# Tuning a minibinder against a host attachment protein

The target was a host attachment protein from Alphaproteobacteria, possibly a single domain of it: MKPVRTLVLIANEREARILENAGVGKGLAELSSLDASAINSEAIEYADTPGRSRAAPGTARHGFEPPTSERRQARDAFAAHVLDALHAQAAKGGHERLILAAPPKMLGELRGGLGQLADKVTGSLDKDIVKVPARDLPRHFEAIAAF

The starting design was a 94-residue minibinder: MSLKERIEDILYEVVDEFKEEFDDEEIKKLFSEKEVEKLLNFLYLLAKQYISPEEALYKVLDYIFAYYEEDLDEEEDIKKLKKIKKKFFKKYFQ

Computed backbone of the complex, before any changes:
Amino acid sequence: MKPVRTLVLIANEREARILENAGVGKGLAELSSLDASAINSEAIEYADTPGRSRAAPGTARHGFEPPTSERRQARDAFAAHVLDALHAQAAKGGHERLILAAPPKMLGELRGGLGQLADKVTGSLDKDIVKVPARDLPRHFEAIAAF
Amino acid sequence: MSLKERIEDILYEVVDEFKEEFDDEEIKKLFSEKEVEKLLNFLYLLAKQYISPEEALYKVLDYIFAYYEEDLDEEEDIKKLKKIKKKFFKKYFQ
């Protein structure tokens, strides 16, 4: 019987980690990681650039955007980048399952952008566990997966 | 009543309570029909992770409050949300 291979995405609004489980009891091995700092420098044109405040290209001139809108835009931009990386890992093939962990809003955004990968999702956690060492991660998933 | 119908009822009851408790127009944007529908569809997916309907409802209710708390910046608003959370958990799971 062939072991079930699982792709695991752990993210928050600033960091993401893509890991693999190669079968029950095999733990988690990190495949890649991402940091929002590279995306923030590309995606944000507001108070840190000439012209002071803008939320997005083409927006009519207004006052400063509220902090919640700015946070949402940064989260959505990072989520899109994370999804691109996840699709790249999935395109290498061989994973039957996908498991996600992220804070509520980030989790919703990630799940909404999965496309064809959505059918592979067997579980999710609405937790920020990005900083948890890989050897401790299986404990956090024990209700939804055996790693 | 089906699990999906129970989830929908709980979400809209929470949203109605939020609309009564939060008068700030920026906060009220979190409860637009489009935003609530997006959340509802995710709650259906979340509930599928659980075999027990009662566990699923518990996790769904917990997620709803965590979801809205993320958008609140002011300590007073977060305290108000947590008070509402305690009310709903007492109502449904005491």

On the target, the site included a helical stretch bearing Arg71, Arg72 and Arg75, another running from Pro104 and Lys105 to Arg111, and a loop from Val121 to Asp126. The binder faced it mainly with helices 3 and 4. All structures and binding effects described here were computed, not measured.

## 1. Gln49 to His and Ala66 to Trp

Gln49, on binder helix 3, lay against the target's Gly123 and hydrogen-bonded to Ser124, while Ala66, on helix 4, grazed Pro104. The double variant was predicted to bind more weakly than the starting design. It could not be placed reliably. Lost hydrogen bonds or tryptophan's bulk could each have been responsible.

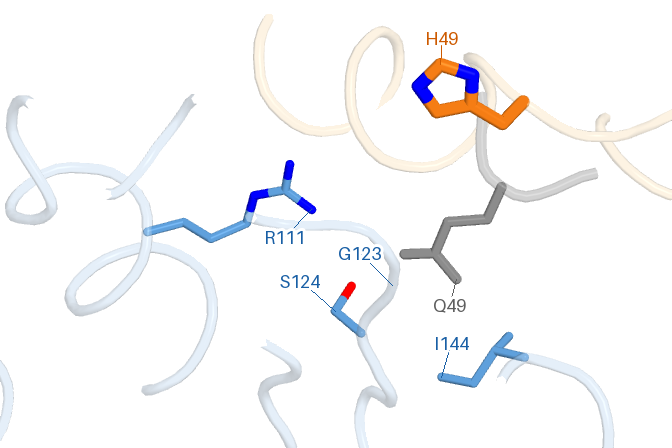
Gln49 to His, overlaid on the earlier pose near Arg111, Gly123 and Ser124, with the old side chain gray, the new one orange and target residues blue. Here and below, any dashes link polar atoms that lie close in one sampled model; the description keeps to bonds found in a majority of the models.

## 2. Leu46 to Gln

Leu46, on binder helix 3, just reached the target's Ser124. The predicted verdict on glutamine was an equivalent binder. It hydrogen-bonded to Arg111 and Ser124, but perhaps only repaid the cost of taking a polar group out of water. The starting design remained the current lead.

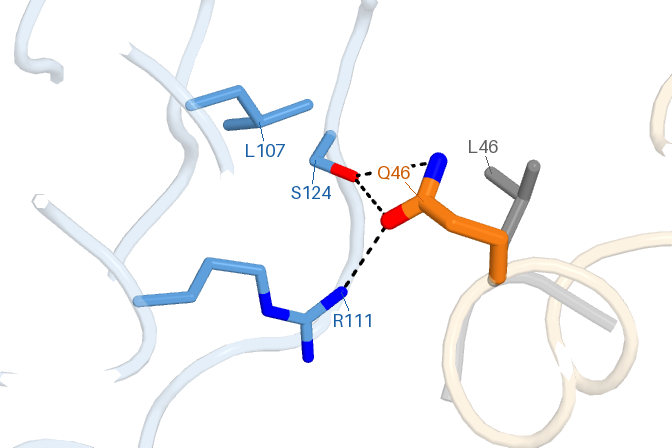
Leu46 to Gln, with target Leu107, Arg111 and Ser124.

## 3. Ala66 to Leu

This swap enlarged the binder's Ala66, which brushed the target's Pro104. It appeared to compromise modelled binding, and no dependable pose emerged. Together with the tryptophan variant, this suggested little spare room beside the proline.

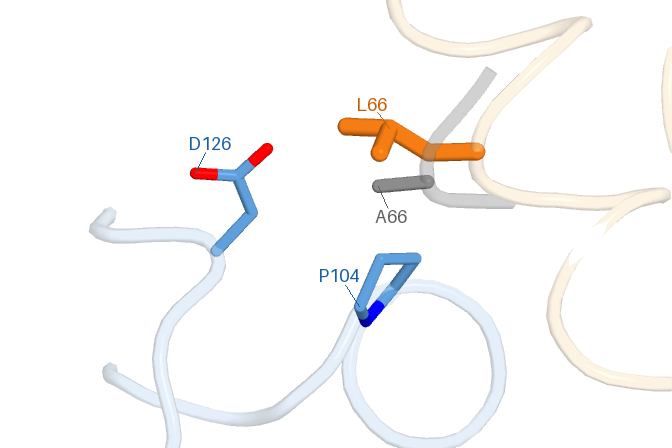
Ala66 to Leu, with target Pro104 and Asp126.

## 4. Glu70 to Ala

Glu70, on binder helix 4, rested against the target's Pro104 and Lys105 and hydrogen-bonded to the Lys105 backbone. Its own backbone bonded to Arg71, and its charge sat near the like-charged Glu13. With alanine, the predicted complex was weaker and its geometry uncertain. Glutamate's packing and side-chain hydrogen bond probably outweighed any repulsion.

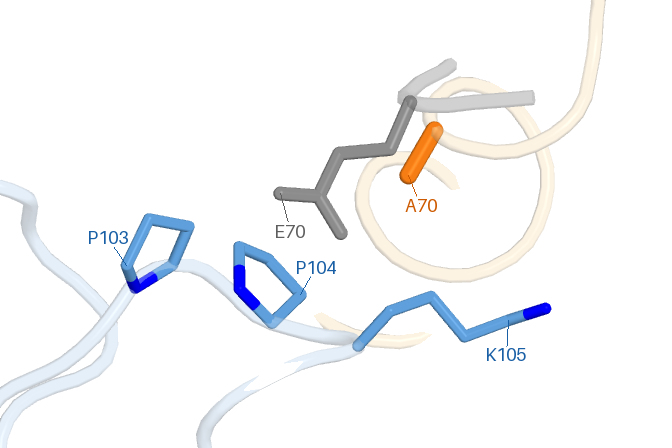
Glu70 to Ala, with target Pro103, Pro104 and Lys105.

## 5. Tyr67 to Glu

Tyr67, also on binder helix 4, leaned on the target's Pro104 and Lys105. With glutamate there, the modelled complex seemed more loosely bound, with no settled arrangement. A possible charge pair with the lysine was apparently a poor substitute for an aromatic face against proline.

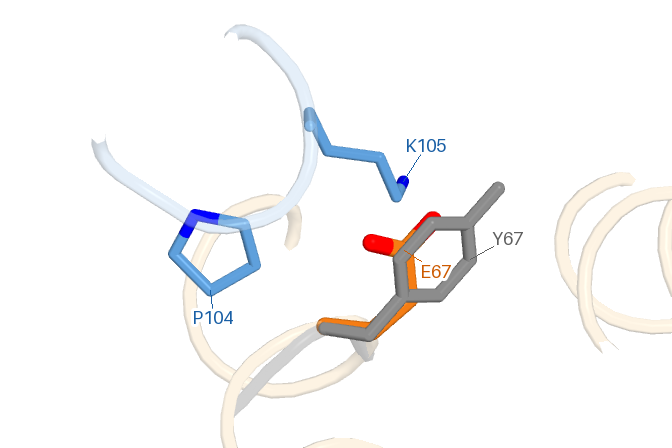
Tyr67 to Glu, overlaid on the earlier pose beside target Pro104 and Lys105.

## 6. Leu30 to Phe

Leu30, on binder helix 2, made only glancing contact with the target's Arg72. The predicted effect of phenylalanine on binding was neutral. The pose shifted, the ring settled against Thr68 and Lys105, and the binder's Tyr67 and Asp71 made further contact with that lysine. Extra hydrophobic surface seemed to buy little at this polar patch, and the swap was not kept.

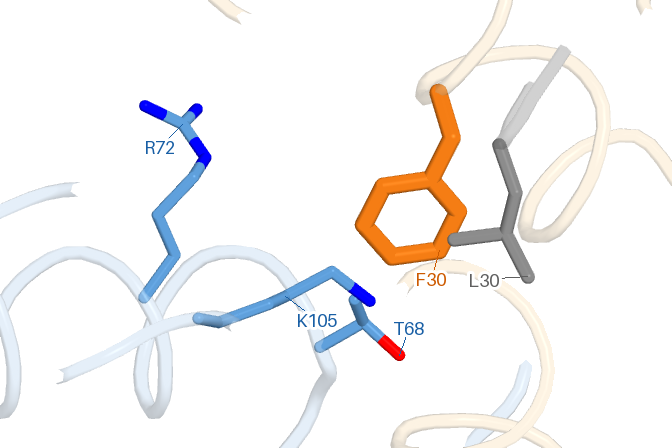
Leu30 to Phe, with target Thr68, Arg72 and Lys105.

## 7. Tyr67 to Trp and Glu70 to Phe

Both original binder residues covered the target's Pro104 and Lys105, with Glu70 also supplying hydrogen bonds. The variant was a weaker predicted binder than the current lead and lacked a trustworthy pose. The larger rings may have crowded each other, or the loss of glutamate alone may have sufficed.

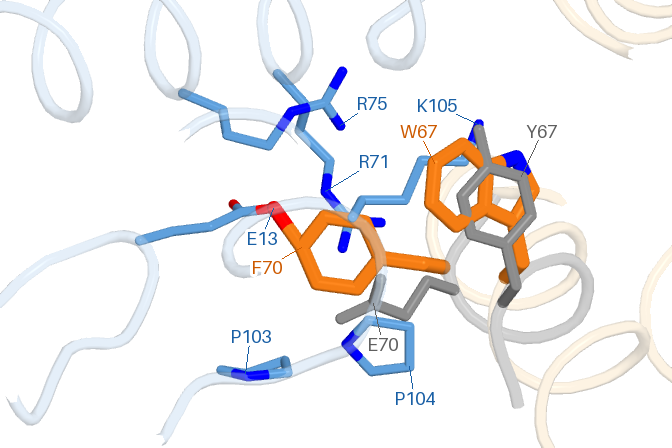
Tyr67 to Trp and Glu70 to Phe, with target Arg71, Pro103, Pro104 and Lys105.

## 8. Phe42 to Ile and Leu45 to Asp

On binder helix 3, Phe42 lay against the target's Leu107 and Arg111, and Leu45 against Arg111. This time the computed verdict was an improved binder, and both swaps were carried forward. In a shifted pose, Ile42 sat on Gly108, Asp45 only skimmed Arg111, and the binder's Gln49 gained a hydrogen bond to that arginine. Smaller side chains may have let the helix seat better, and the added negative charge may have suited the arginine, but neither swap was tested alone.

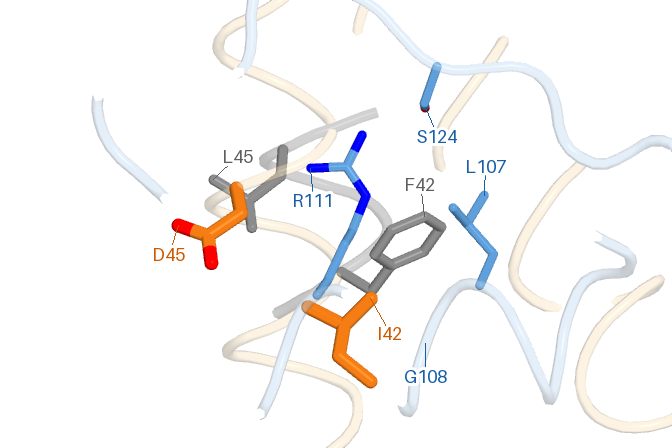
Phe42 to Ile and Leu45 to Asp, with target Leu107, Gly108, Arg111 and Ser124.

## 9. Asp71 to Tyr

The binder's Asp71, in the loop after helix 4, formed a salt bridge with the target's Lys105. Tyrosine appeared to compromise predicted binding severely, leaving no credible pose. A bulky neutral ring was presumably a poor replacement for a carboxylate among basic residues.

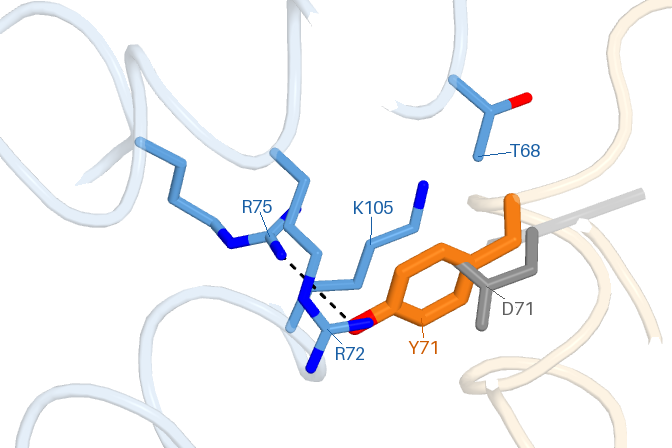
Asp71 to Tyr, with target Thr68, Arg72, Arg75 and Lys105.

## 10. Leu46 to Ile and Asp71 to Ser

In the current lead, Leu46 lightly touched the target's Arg111 and Ser124, and Asp71 paired with Lys105. With both swaps introduced, the computed complex was weaker. Ile46 still grazed Arg111, while Ser71 offered Lys105 a hydrogen bond in place of the salt bridge. Lost charge would fit the tyrosine result too, although isoleucine may have contributed.

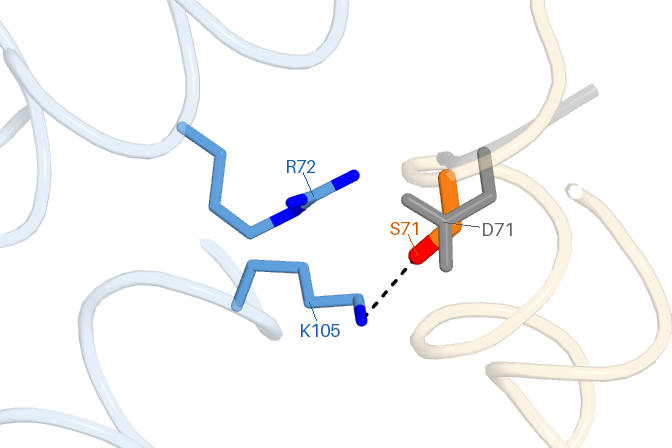
Asp71 to Ser, with target Arg72 and Lys105.

## 11. Lys38 to Arg and Asp45 to Arg

Lys38, on binder helix 3, formed a salt bridge with the target's Glu109, and Asp45 sat at the fringe of Arg111. With arginine at both positions, the modelled complex seemed far more loosely bound and could not be pinned down. Repulsion between Arg45 and the target's Arg111 was a plausible cause, but the swap at 38 could not be cleared.

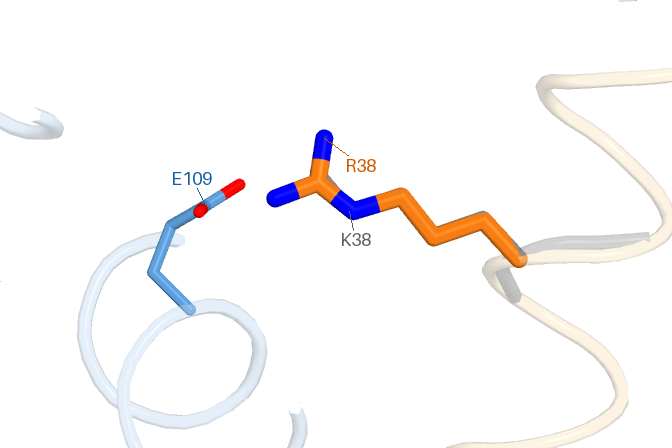
Lys38 to Arg, overlaid on the earlier pose beside target Glu109.

## 12. Tyr67 to Gln

The binder's Tyr67 still lay across the target's Pro104 and Lys105. The effect of glutamine was a large reduction in predicted binding, with no reliable pose. Since neutral and acidic replacements had both fared badly, the missing ring was a likelier explanation than charge.

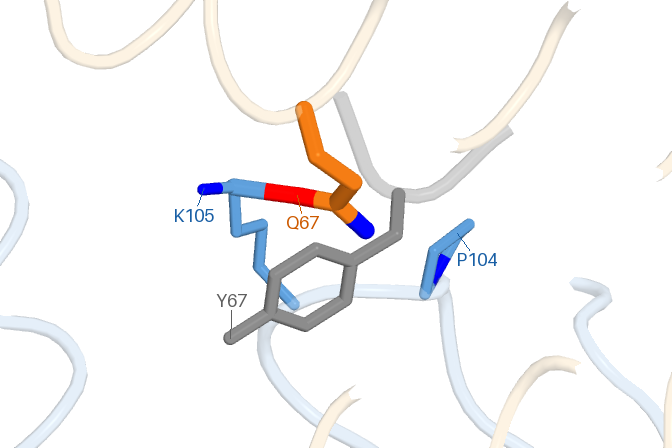
Tyr67 to Gln, with target Pro104 and Lys105.

## 13. Tyr63 to Ser

Tyr63, on binder helix 4, contacted the target's Pro104 and Asp126 and hydrogen-bonded to the backbone of Pro104 and Gly108. The serine variant was expected to bind more weakly than the current lead, and its placement was unresolved. Serine kept a hydroxyl but probably lacked both the reach for those bonds and the surface for packing.

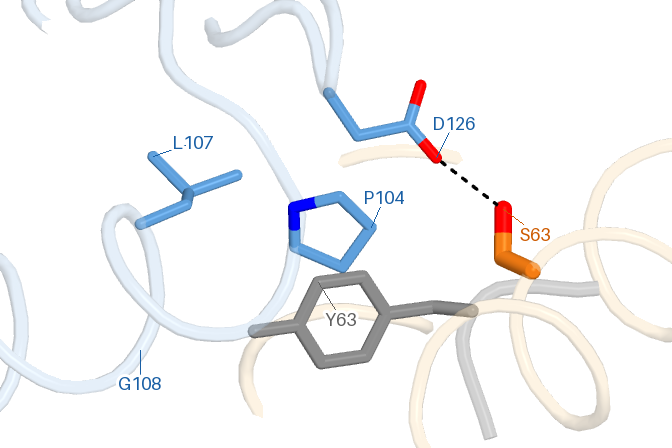
Tyr63 to Ser, with target Pro104, Leu107, Gly108 and Asp126.

## 14. Leu30 to Asp

The binder's Leu30 remained in marginal contact with the target's Arg72. The predicted verdict on aspartate was an improved binder, which became the current lead. Asp30 formed salt bridges with Arg72 and Lys105. The binder's Asp71 added bridges to Arg71 and Arg75, though it also neared Glu13, and Glu70 slipped off Pro104. Given phenylalanine's neutral result, this corner seemed to reward complementary charge more than bulk.

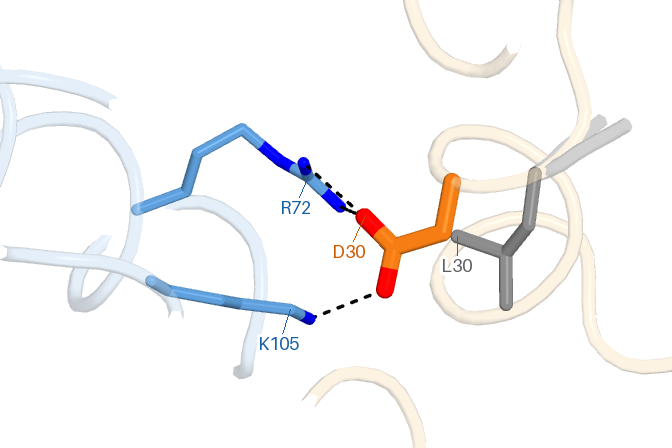
Leu30 to Asp, with target Arg72 and Lys105.

## 15. Gln49 to Glu

The binder's Gln49 hydrogen-bonded to the backbone and side chain of the target's Ser124. Glutamate appeared to boost predicted binding greatly and was kept. It preserved those bonds, formed a salt bridge with Arg111 and lay along Val121, Thr122 and Gly123. Elsewhere on the binder, Leu46 settled against Arg111 and Glu70 regained Pro104. The likely advantage was a new charge pair with almost no change in side-chain shape.

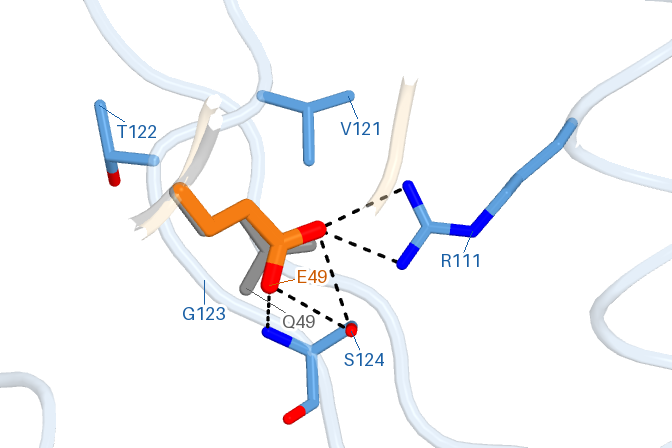
Gln49 to Glu, with the old binder overlaid on the new pose beside target Arg111 and Val121 through Ser124.

## What the target wants

The best design combined Leu30 to Asp, Phe42 to Ile, Leu45 to Asp and Gln49 to Glu. It had a confidently modelled interface and was predicted to bind far better than the start: MSLKERIEDILYEVVDEFKEEFDDEEIKKDFSEKEVEKLLNILYDLAKEYISPEEALYKVLDYIFAYYEEDLDEEEDIKKLKKIKKKFFKKYFQ

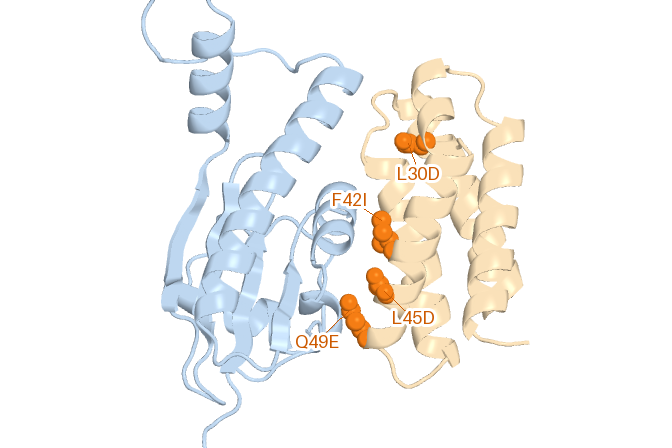
The final complex, with the target pale blue, the binder pale orange and the changed side chains as orange spheres.

The predictions favored acidic binder residues facing the target's basic ones: Asp30 at Arg72 and Lys105, Asp71 at Arg71, Arg75 and Lys105, and Glu49 between Arg111 and Ser124. Around the target's Pro104, they favored keeping the binder's tyrosines at 63 and 67, a small alanine at 66 and glutamate at 70.

Ile42 and Asp45 were favored only as a pair. The binder's Lys38 kept its salt bridge to Glu109 but was never varied alone, and position 46 tolerated glutamine in the starting design.

The predictions argued against adding bulk at 66, stripping the rings from 63 or 67, removing the carboxylates at 70 or 71, and placing arginines at 38 and 45 together.